Substitutions in a minibinder against an anti-sigma factor antagonist

The target is an anti-sigma factor antagonist from Bacillota.

Target sequence: MNVKTDLKDGVLTAYIMGEIDHHTAKDIREEIDHVAESALPTLLILDFTDVTFMDSSGIGLVMGRYKLMKEIGGETRVTNPSPHINKVMRLAGLDRLAVIGKSNSKGGKHND

Starting binder sequence: SDKEIIEILVDFPANIDDWEGFSPKAIKKAKKKLKEILELFKQGKLTAEEVQEKMRELVELIVQ

Predicted structure:
């Protein structure tokens, strides 16, 4: 199980776990799309806290979810990527599509 | 680093044929543009910043 979804107040959060590659990407996107197409959330959060590895399948995953959310009138955010994954996403240009950043659940811990 | 950028550009299209929800025409165009960006970068004709901006334009095109 490489993804868990939580739907609250029109915000769908997908907690992705482990490796994102061509073996896992299909099941991850199908779970997210199933919930998003049914619930029509205004915001999809792709949470990368527990993602340990990502190849280009992860880039396609983010782009595809951005396109889906745009079609239903919502937005997509990426939260909590590792420093390496954050660098990869930005060099691939994904920061033009989605806000990439930290979760807002912890205040006052970092001032950087 | 130049090596990291090359690795990202080489890996970017590796599974692109498995990307669901994108037209075959968009994928074909993206592959061609990625090859162009990579070649120009290897030749020293693009800075890292210019590569990143071209990649931003590319992903915007793909998701249209």
């Amino acid at each position: 199980m490489n993804v868990k979804t939580d739907l609250k107040d029109g915000v769908l959060t997908a907690y992705i776990m482990g490796e994102i590659d061509h073996h896992t990407a299909k099941d991850i996107r199908e779970e997210i799309d199933h919930v998003a197409e049914s619930a029509l959330p205004t915001l999809l959060i792709l949470d990368f806290t527990d993602v340990t590895f990502m190849d280009s399948s992860g880039i396609g995953l983010v782009m595809g979810r951005y396109k889906l959310m745009k079609e239903i009138g919502g937005e997509t955010r990426v939260t909590n990527p590792s420093p390496h994954i954050n660098k990869v996403m930005r060099l691939a240009g994904l920061d033009r599509l989605a806000v990439i950043g930290k979760s807002n659940s912890k205040g006052g811990k970092h001032n950087d | 680093s130049d090596k990291e950028i090359i690795e990202i550009l080489v890996d970017f299209p590796a599974n692109i044929d498995d990307w669901e929800g994108f037209s075959p025409k968009a994928i074909k165009k993206a592959k061609k543009k990625l090859k162009e960006i990579l070649e120009l970068f290897k030749q020293g004709k693009l800075t890292a910043e210019e590569v990143q901006e071209k990649m931003r334009e590319l992903v915007e095109l793909i998701v249209q």

All structures and effects on binding described here come from computation, and none has been measured in an experiment.

The first trial makes the substitution Gln52Trp in the binder's third helix. Gln52 packs against the target's Arg90 and Leu91 and hydrogen-bonds to the Arg90 backbone. The variant is a far poorer predicted binder, so the starting design remains the current lead. The model cannot place the complex reliably, leaving the new contacts unknown, but the bulky indole may not fit.

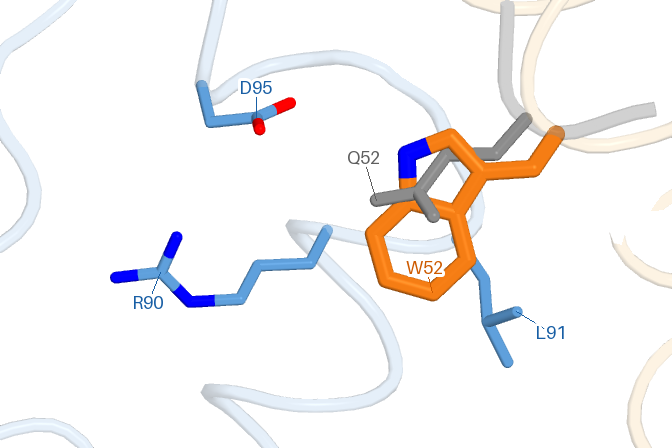
Gln52Trp beside Arg90, Leu91 and Asp95, with the old side chain gray, the new one orange and target residues blue. Dashes in these pictures mark polar contacts in a single prediction; a bond that most other predictions lack is treated as absent in the text.

Trial 2, Val63Ala, shortens a third-helix residue that rests on the target's Met63, Tyr66 and Leu97. This design is predicted to bind more weakly. Alanine still reaches Tyr66 and Leu97 but loses Met63, suggesting that valine's methyl groups help cover this hydrophobic patch.

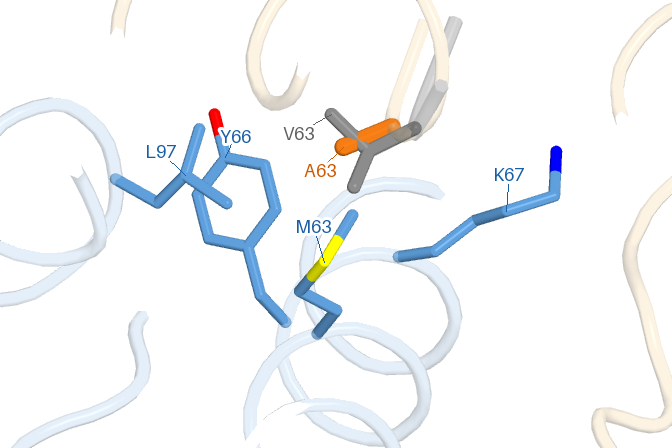
Val63Ala with the target's Met63, Tyr66 and Leu97.

Trial 3 pairs Ile5Phe with Glu60Leu. Ile5, in the first helix, touches the target's Leu91, while Glu60, in the third, forms a salt bridge with its Arg96. The result is a poorer predicted binder. Phenylalanine adds contacts with the target's His84 and Lys87, but leucine can only pack against Arg96, and the binder's Glu4 loses its salt bridge to Lys87. The lost charge pairs may outweigh the added packing.

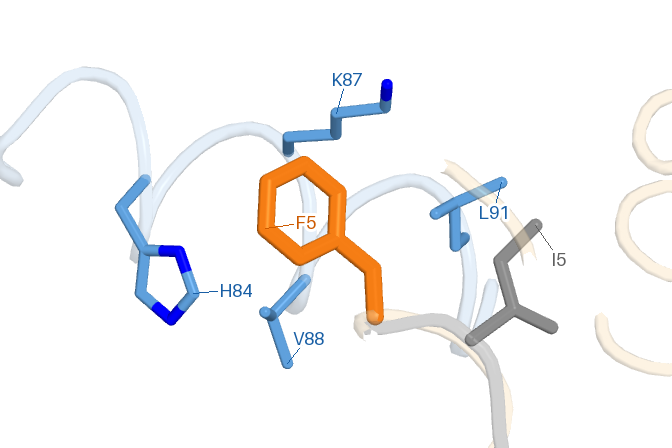
Ile5Phe near the target's His84, Lys87 and Leu91, with the old binder laid onto the new pose.

Trial 4 combines Ala14Pro and Phe22Leu. Ala14, in the first helix, grazes the target's Ser56, and the loop residue Phe22 lies against its Met63, Gly64 and Lys67. The pair is predicted to bind more weakly. Proline still grazes Ser56, while leucine only brushes Lys67. Removing a flat ring from the exposed surface at a glycine could be costly, but so could putting proline in a helix.

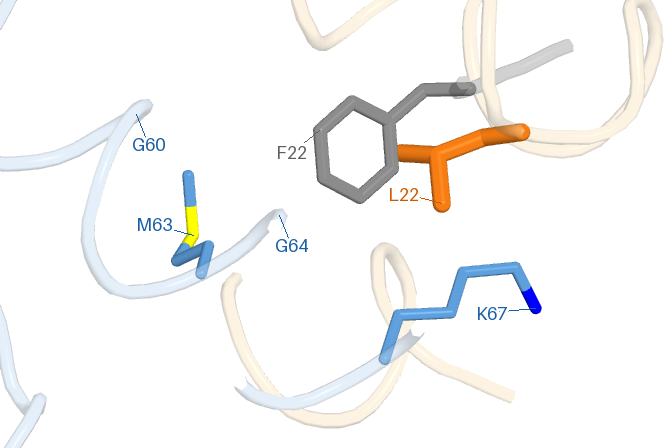
Phe22Leu with the target's Met63, Gly64 and Lys67.

In trial 5 the substitution is Arg56Lys. This third-helix arginine packs on the target's Gly93 and Arg96, despite the latter's like charge, and forms a salt bridge with its Asp95. Lysine gives a poorer predicted binder. It keeps both the packing and the salt bridge, so charge alone seems insufficient; arginine's broad guanidinium group may fit the site better.

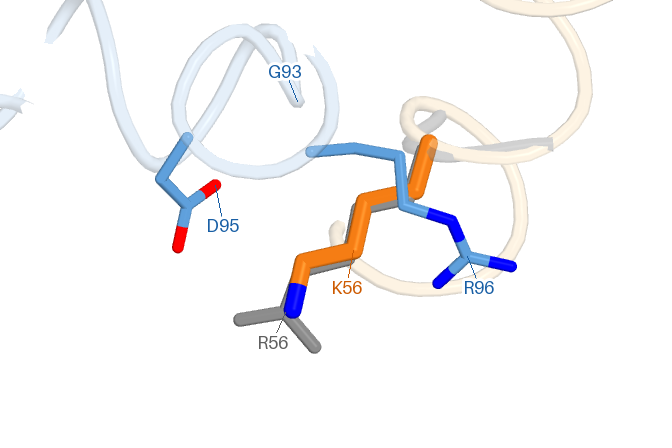
Arg56Lys with the target's Gly93, Asp95 and Arg96.

Trial 6 brings together Glu20Lys and Val59Thr. Glu20, in the loop, forms a salt bridge with the target's Arg29, and Val59, in the third helix, packs on its Met63, Gly93 and Leu97. This design is a better predicted binder and becomes the current lead, carrying both substitutions forward. Lysine packs against Arg29 without a salt bridge, and threonine retains Met63 and Leu97. The contacts do not explain the gain, and neither substitution can be credited alone.

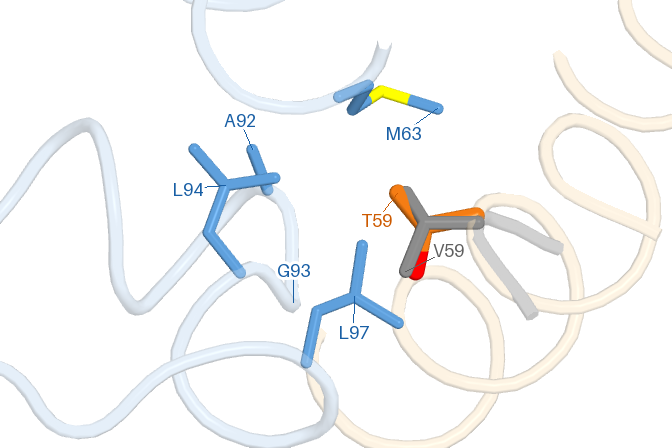
Val59Thr among the target's Met63, Ala92, Gly93 and Leu97.

Trial 7, Lys20Trp, replaces the new lysine that lies against the target's Arg29. The variant is predicted to bind much more weakly. Tryptophan finds no lasting contact, and the binder's neighboring Gly21 loses its backbone hydrogen bond to the target's Lys67. The large ring system may unsettle the loop.

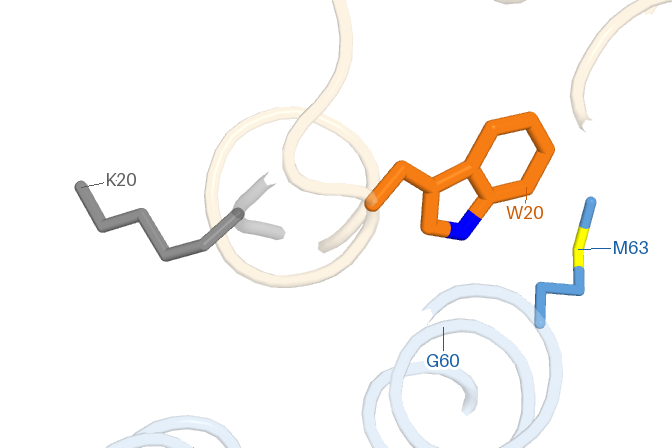
Lys20Trp with the target's Gly60 and Met63, the old binder laid onto the new pose.

Trial 8 makes Arg56Gln, changing the binder residue that pairs with the target's Asp95 and packs on its Gly93 and Arg96. A far poorer predicted binder results. Glutamine keeps the packing and hydrogen-bonds to Asp95 and Arg96, but cannot form a salt bridge. Since lysine cost less in the earlier background, positive charge probably matters here alongside shape.

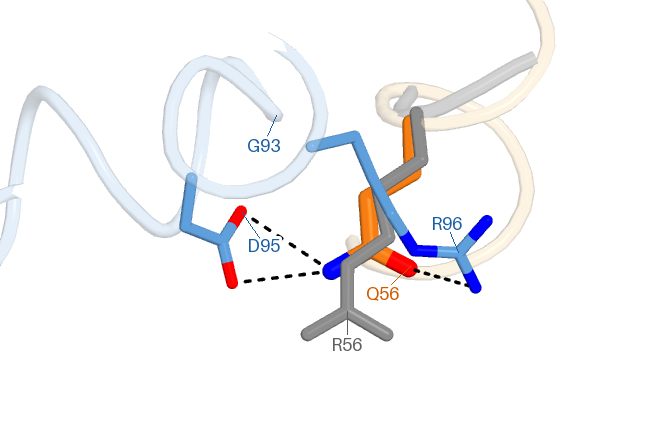
Arg56Gln with the target's Gly93, Asp95 and Arg96.

Trial 9 alters the first helix with Asp11Tyr and Asp18Ala. Asp11 hydrogen-bonds to the target's Ser56 through both backbone and side chain, while Asp18 only skims its His22. The design is predicted to bind far more weakly. Tyrosine keeps just the backbone bond, and alanine lightly touches the target's Ser57 and Gly60. Aspartate is well suited to accepting a backbone hydrogen bond at the start of a target helix, so losing Asp11 is a plausible cause, though not an isolated one.

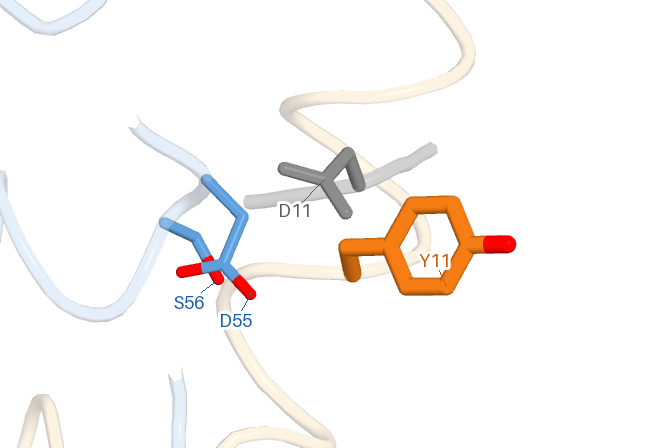
Asp11Tyr beside the target's Asp55 and Ser56.

Trial 10 is Gln52His, at the glutamine that bonds to the target's Arg90 backbone and packs on Arg90 and Leu91. Histidine makes a much poorer predicted binder. The hydrogen bond and Leu91 contact survive, but packing on Arg90 goes, as do backbone bonds from the binder's Phe12 and Gly21. A rigid ring may shift how the binder sits.

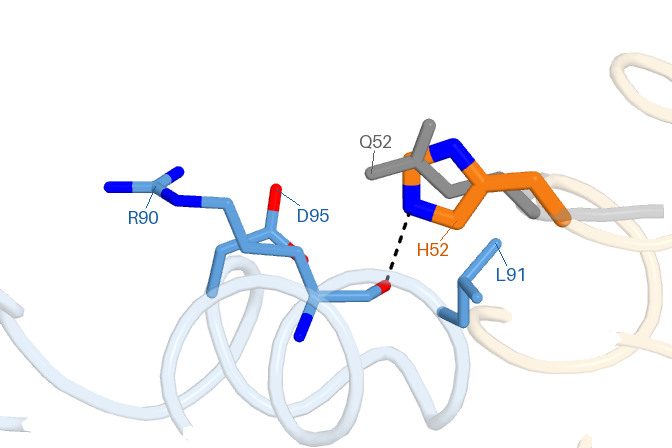
Gln52His with the target's Arg90, Leu91 and Asp95.

Trial 11, Thr59Met, lengthens a binder side chain lying against the target's Met63 and Leu97. This variant is predicted to bind much more weakly. Methionine also reaches the target's Gly93 and Leu94, yet the backbone bonds from the binder's Phe12 and Gly21 again disappear. A site that accepts valine and threonine may lack room for a longer chain, so added contacts need not mean a better fit.

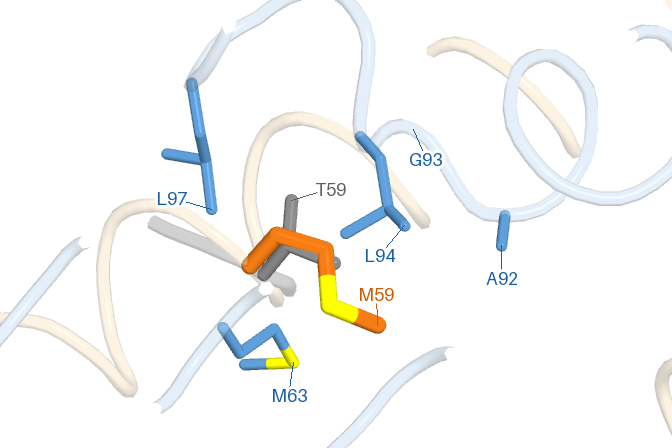
Thr59Met among the target's Met63, Gly93, Leu94 and Leu97.

Trial 12 couples Trp19Phe with Arg56Gln. Trp19, in the loop, covers the target's Ile59, Gly60 and Met63, and Arg56 makes the salt bridge to its Asp95. Together they give a far poorer predicted binder. Phenylalanine no longer reaches Ile59, and glutamine only packs on the target's Gly93 and Arg96. Arg56Gln was already very costly alone, so this says little about Trp19Phe.

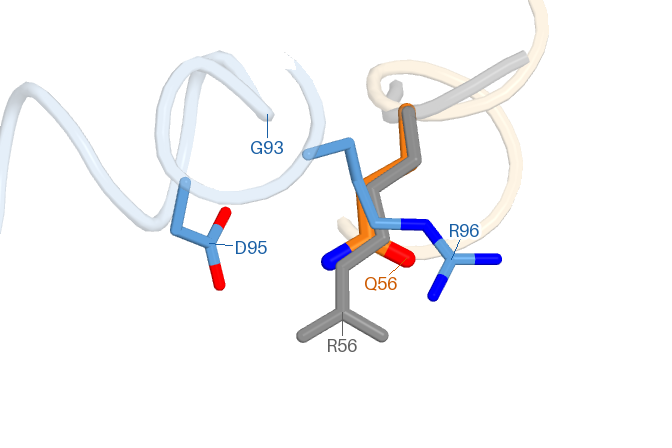
Arg56Gln near the target's Gly93, Asp95 and Arg96, in the variant that also carries Trp19Phe.

Trial 13 introduces Phe12Tyr in the first helix. Phe12 packs on the target's Ile59 and Ala92, and its backbone bonds to the target's Ser56. The design is predicted to bind more tightly and takes over as the current lead. Tyrosine keeps the same contacts, with no new hydrogen bond evident. Its hydroxyl may improve the fit subtly, but the contacts leave the reason open.

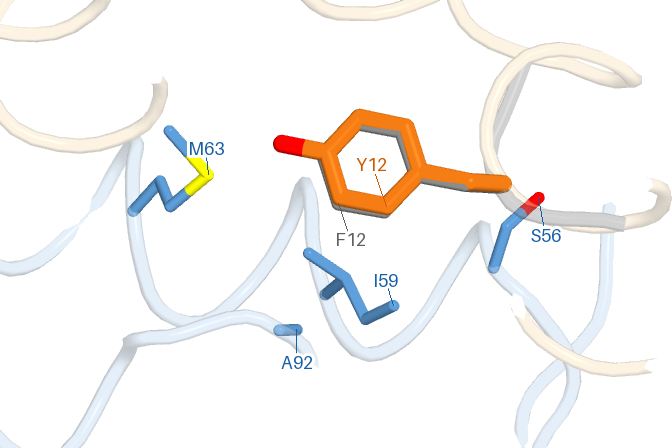
Phe12Tyr with the target's Ser56, Ile59 and Ala92.

Trial 14, Asp17Leu, changes a first-helix residue with no stable target contact. The outcome is a far poorer predicted binder. Leucine makes no contact either, but the binder's Trp19 loses the target's Ile59, and its Lys20 loses Arg29. The effect appears indirect, perhaps because aspartate helps shape the adjoining loop.

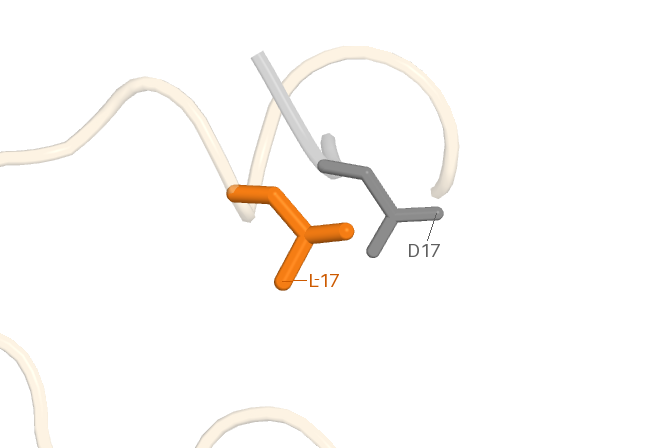
Asp17Leu, with no target residue close enough to be drawn.

Trial 15 joins Trp19Met and Lys25Glu. In the current lead, Trp19 spans the target's Ser56, Ile59, Gly60 and Met63, while Lys25, in the second helix, has no lasting contact. This pair is predicted to bind far more weakly. Methionine keeps only Gly60 and Met63, and glutamate stays clear of the target. The loss of the broad indole surface is the likelier cause, although this trial cannot separate the two.

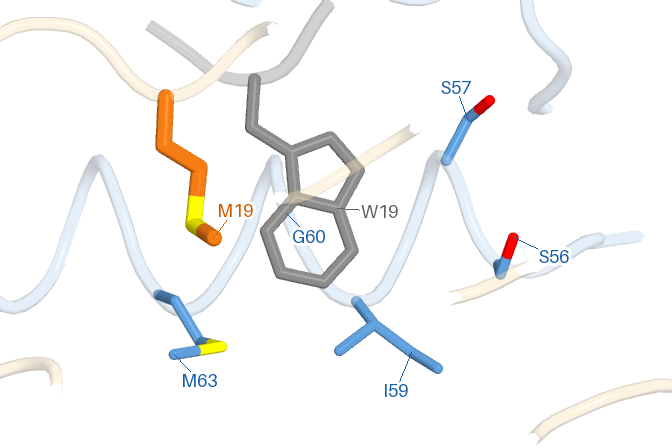
Trp19Met with the target's Ser56, Ile59, Gly60 and Met63.

Trial 16 repeats Gln52His, now with Tyr12 in the binder; Gln52 still contacts the target's Arg90 and Leu91. Once more the variant is a much poorer predicted binder. Histidine bonds to the Arg90 backbone and to the target's Asp95, but packs on neither Arg90 nor Leu91. An added hydrogen bond apparently cannot replace glutamine's close fit.

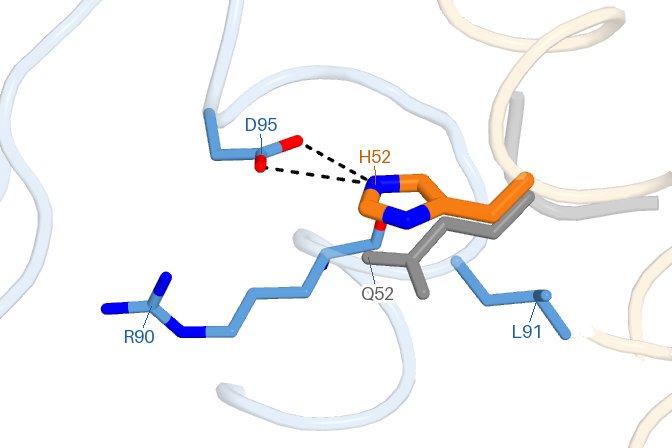
Gln52His in the Tyr12 binder, beside the target's Arg90, Leu91 and Asp95.

Trial 17, Gln52Glu, swaps the amide that bonds to the target's Arg90 backbone for a carboxylate. The variant is predicted to bind more weakly. Glutamate retains the target's Leu91 but loses both the bond and the packing at Arg90; a carboxylate cannot donate a hydrogen bond to a backbone carbonyl. It still costs less than histidine, which keeps the bond, suggesting that a slim, flexible shape matters most here.

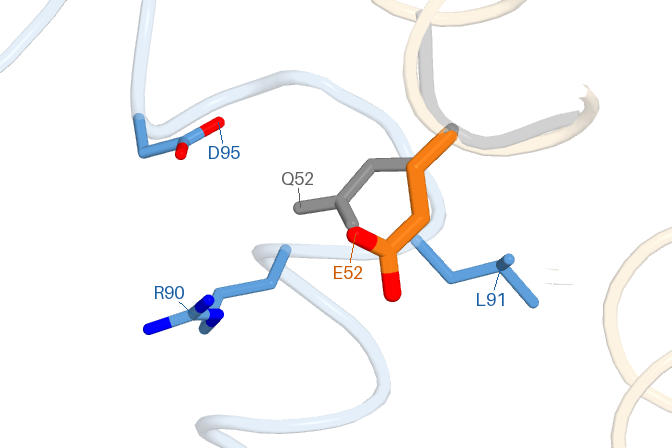
Gln52Glu with the target's Arg90, Leu91 and Asp95.

Trial 18 makes Lys25Glu alone, at a binder position without a steady hold on the target. It is predicted to bind about as tightly as the current lead, which stays in place. Glutamate also makes no contact, and this neutral result points to Trp19Met as the source of the loss in trial 15.

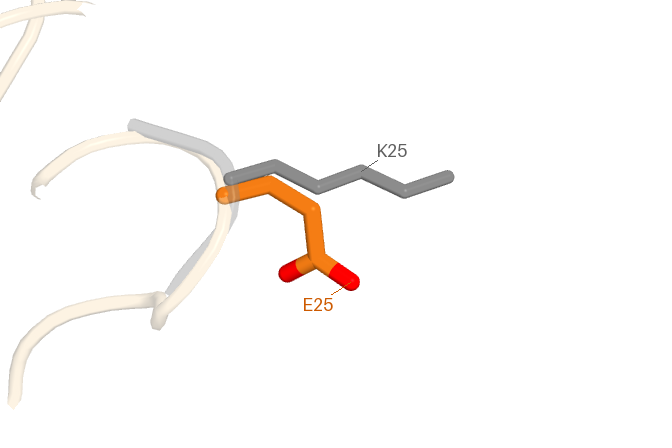
Lys25Glu, with no target residue near enough to be shown.

Trial 19 combines Ile8Gly and Lys20His. Ile8, in the first helix, packs on the target's Val88 and Leu91, and Lys20 on its Arg29. The combination is a far poorer predicted binder. Histidine keeps Arg29, but glycine loses both partners, and the binder's Glu4, Asp11 and Tyr12 each lose a polar contact. Glycine removes a hydrophobic side chain and tends to loosen helices, making it the likelier cause, though histidine may contribute.

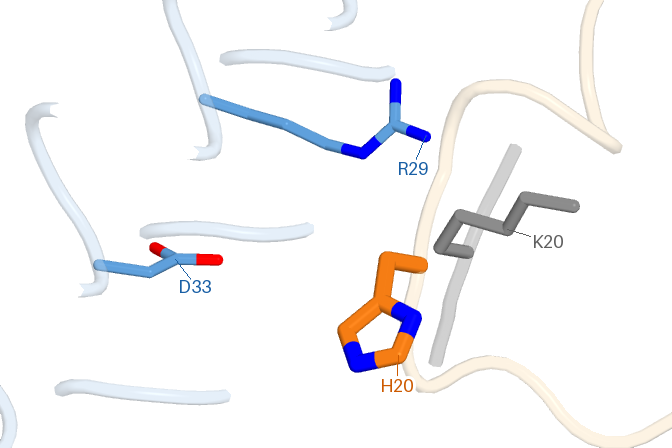
Lys20His near the target's Arg29 and Asp33.

The best design overall comes from trial 13. It carries Phe12Tyr, Glu20Lys and Val59Thr and is a better predicted binder than the start. In its confidently modelled interface, Thr59 also hydrogen-bonds to the backbone of the target's Ala92, something valine's side chain cannot do.

Final binder sequence: SDKEIIEILVDYPANIDDWKGFSPKAIKKAKKKLKEILELFKQGKLTAEEVQEKMRELTELIVQ

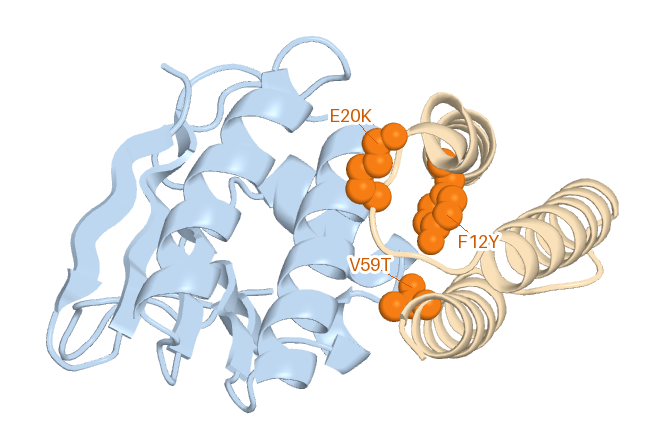
The whole final complex, with the target pale blue, the binder pale orange and the side chains that differ from the start as orange spheres.

The predictions favor a binder that covers this target's hydrophobic surface with well-fitted side chains. That means tryptophan at binder position 19 over the target's Ile59, Gly60 and Met63, tyrosine at 12 against Ile59 and Ala92, a compact residue such as threonine at 59, and valine rather than alanine at 63. Ile8 and Phe22 also look worth keeping, though they were changed only in pairs.

Among the binder's polar residues, the predictions favor Gln52 at the target's Arg90 and Leu91, and Arg56 at its Asp95. Less direct evidence supports binder Asp11 at the target's Ser56, and Glu60 at its Arg96. Lysine is acceptable at binder position 20, and 25 tolerates either charge. The changes to avoid are rings or a negative charge at 52, loss of the arginine at 56, a long chain at 59, methionine at 19, tryptophan at 20, and leucine at 17, a position that seems to matter without touching the target.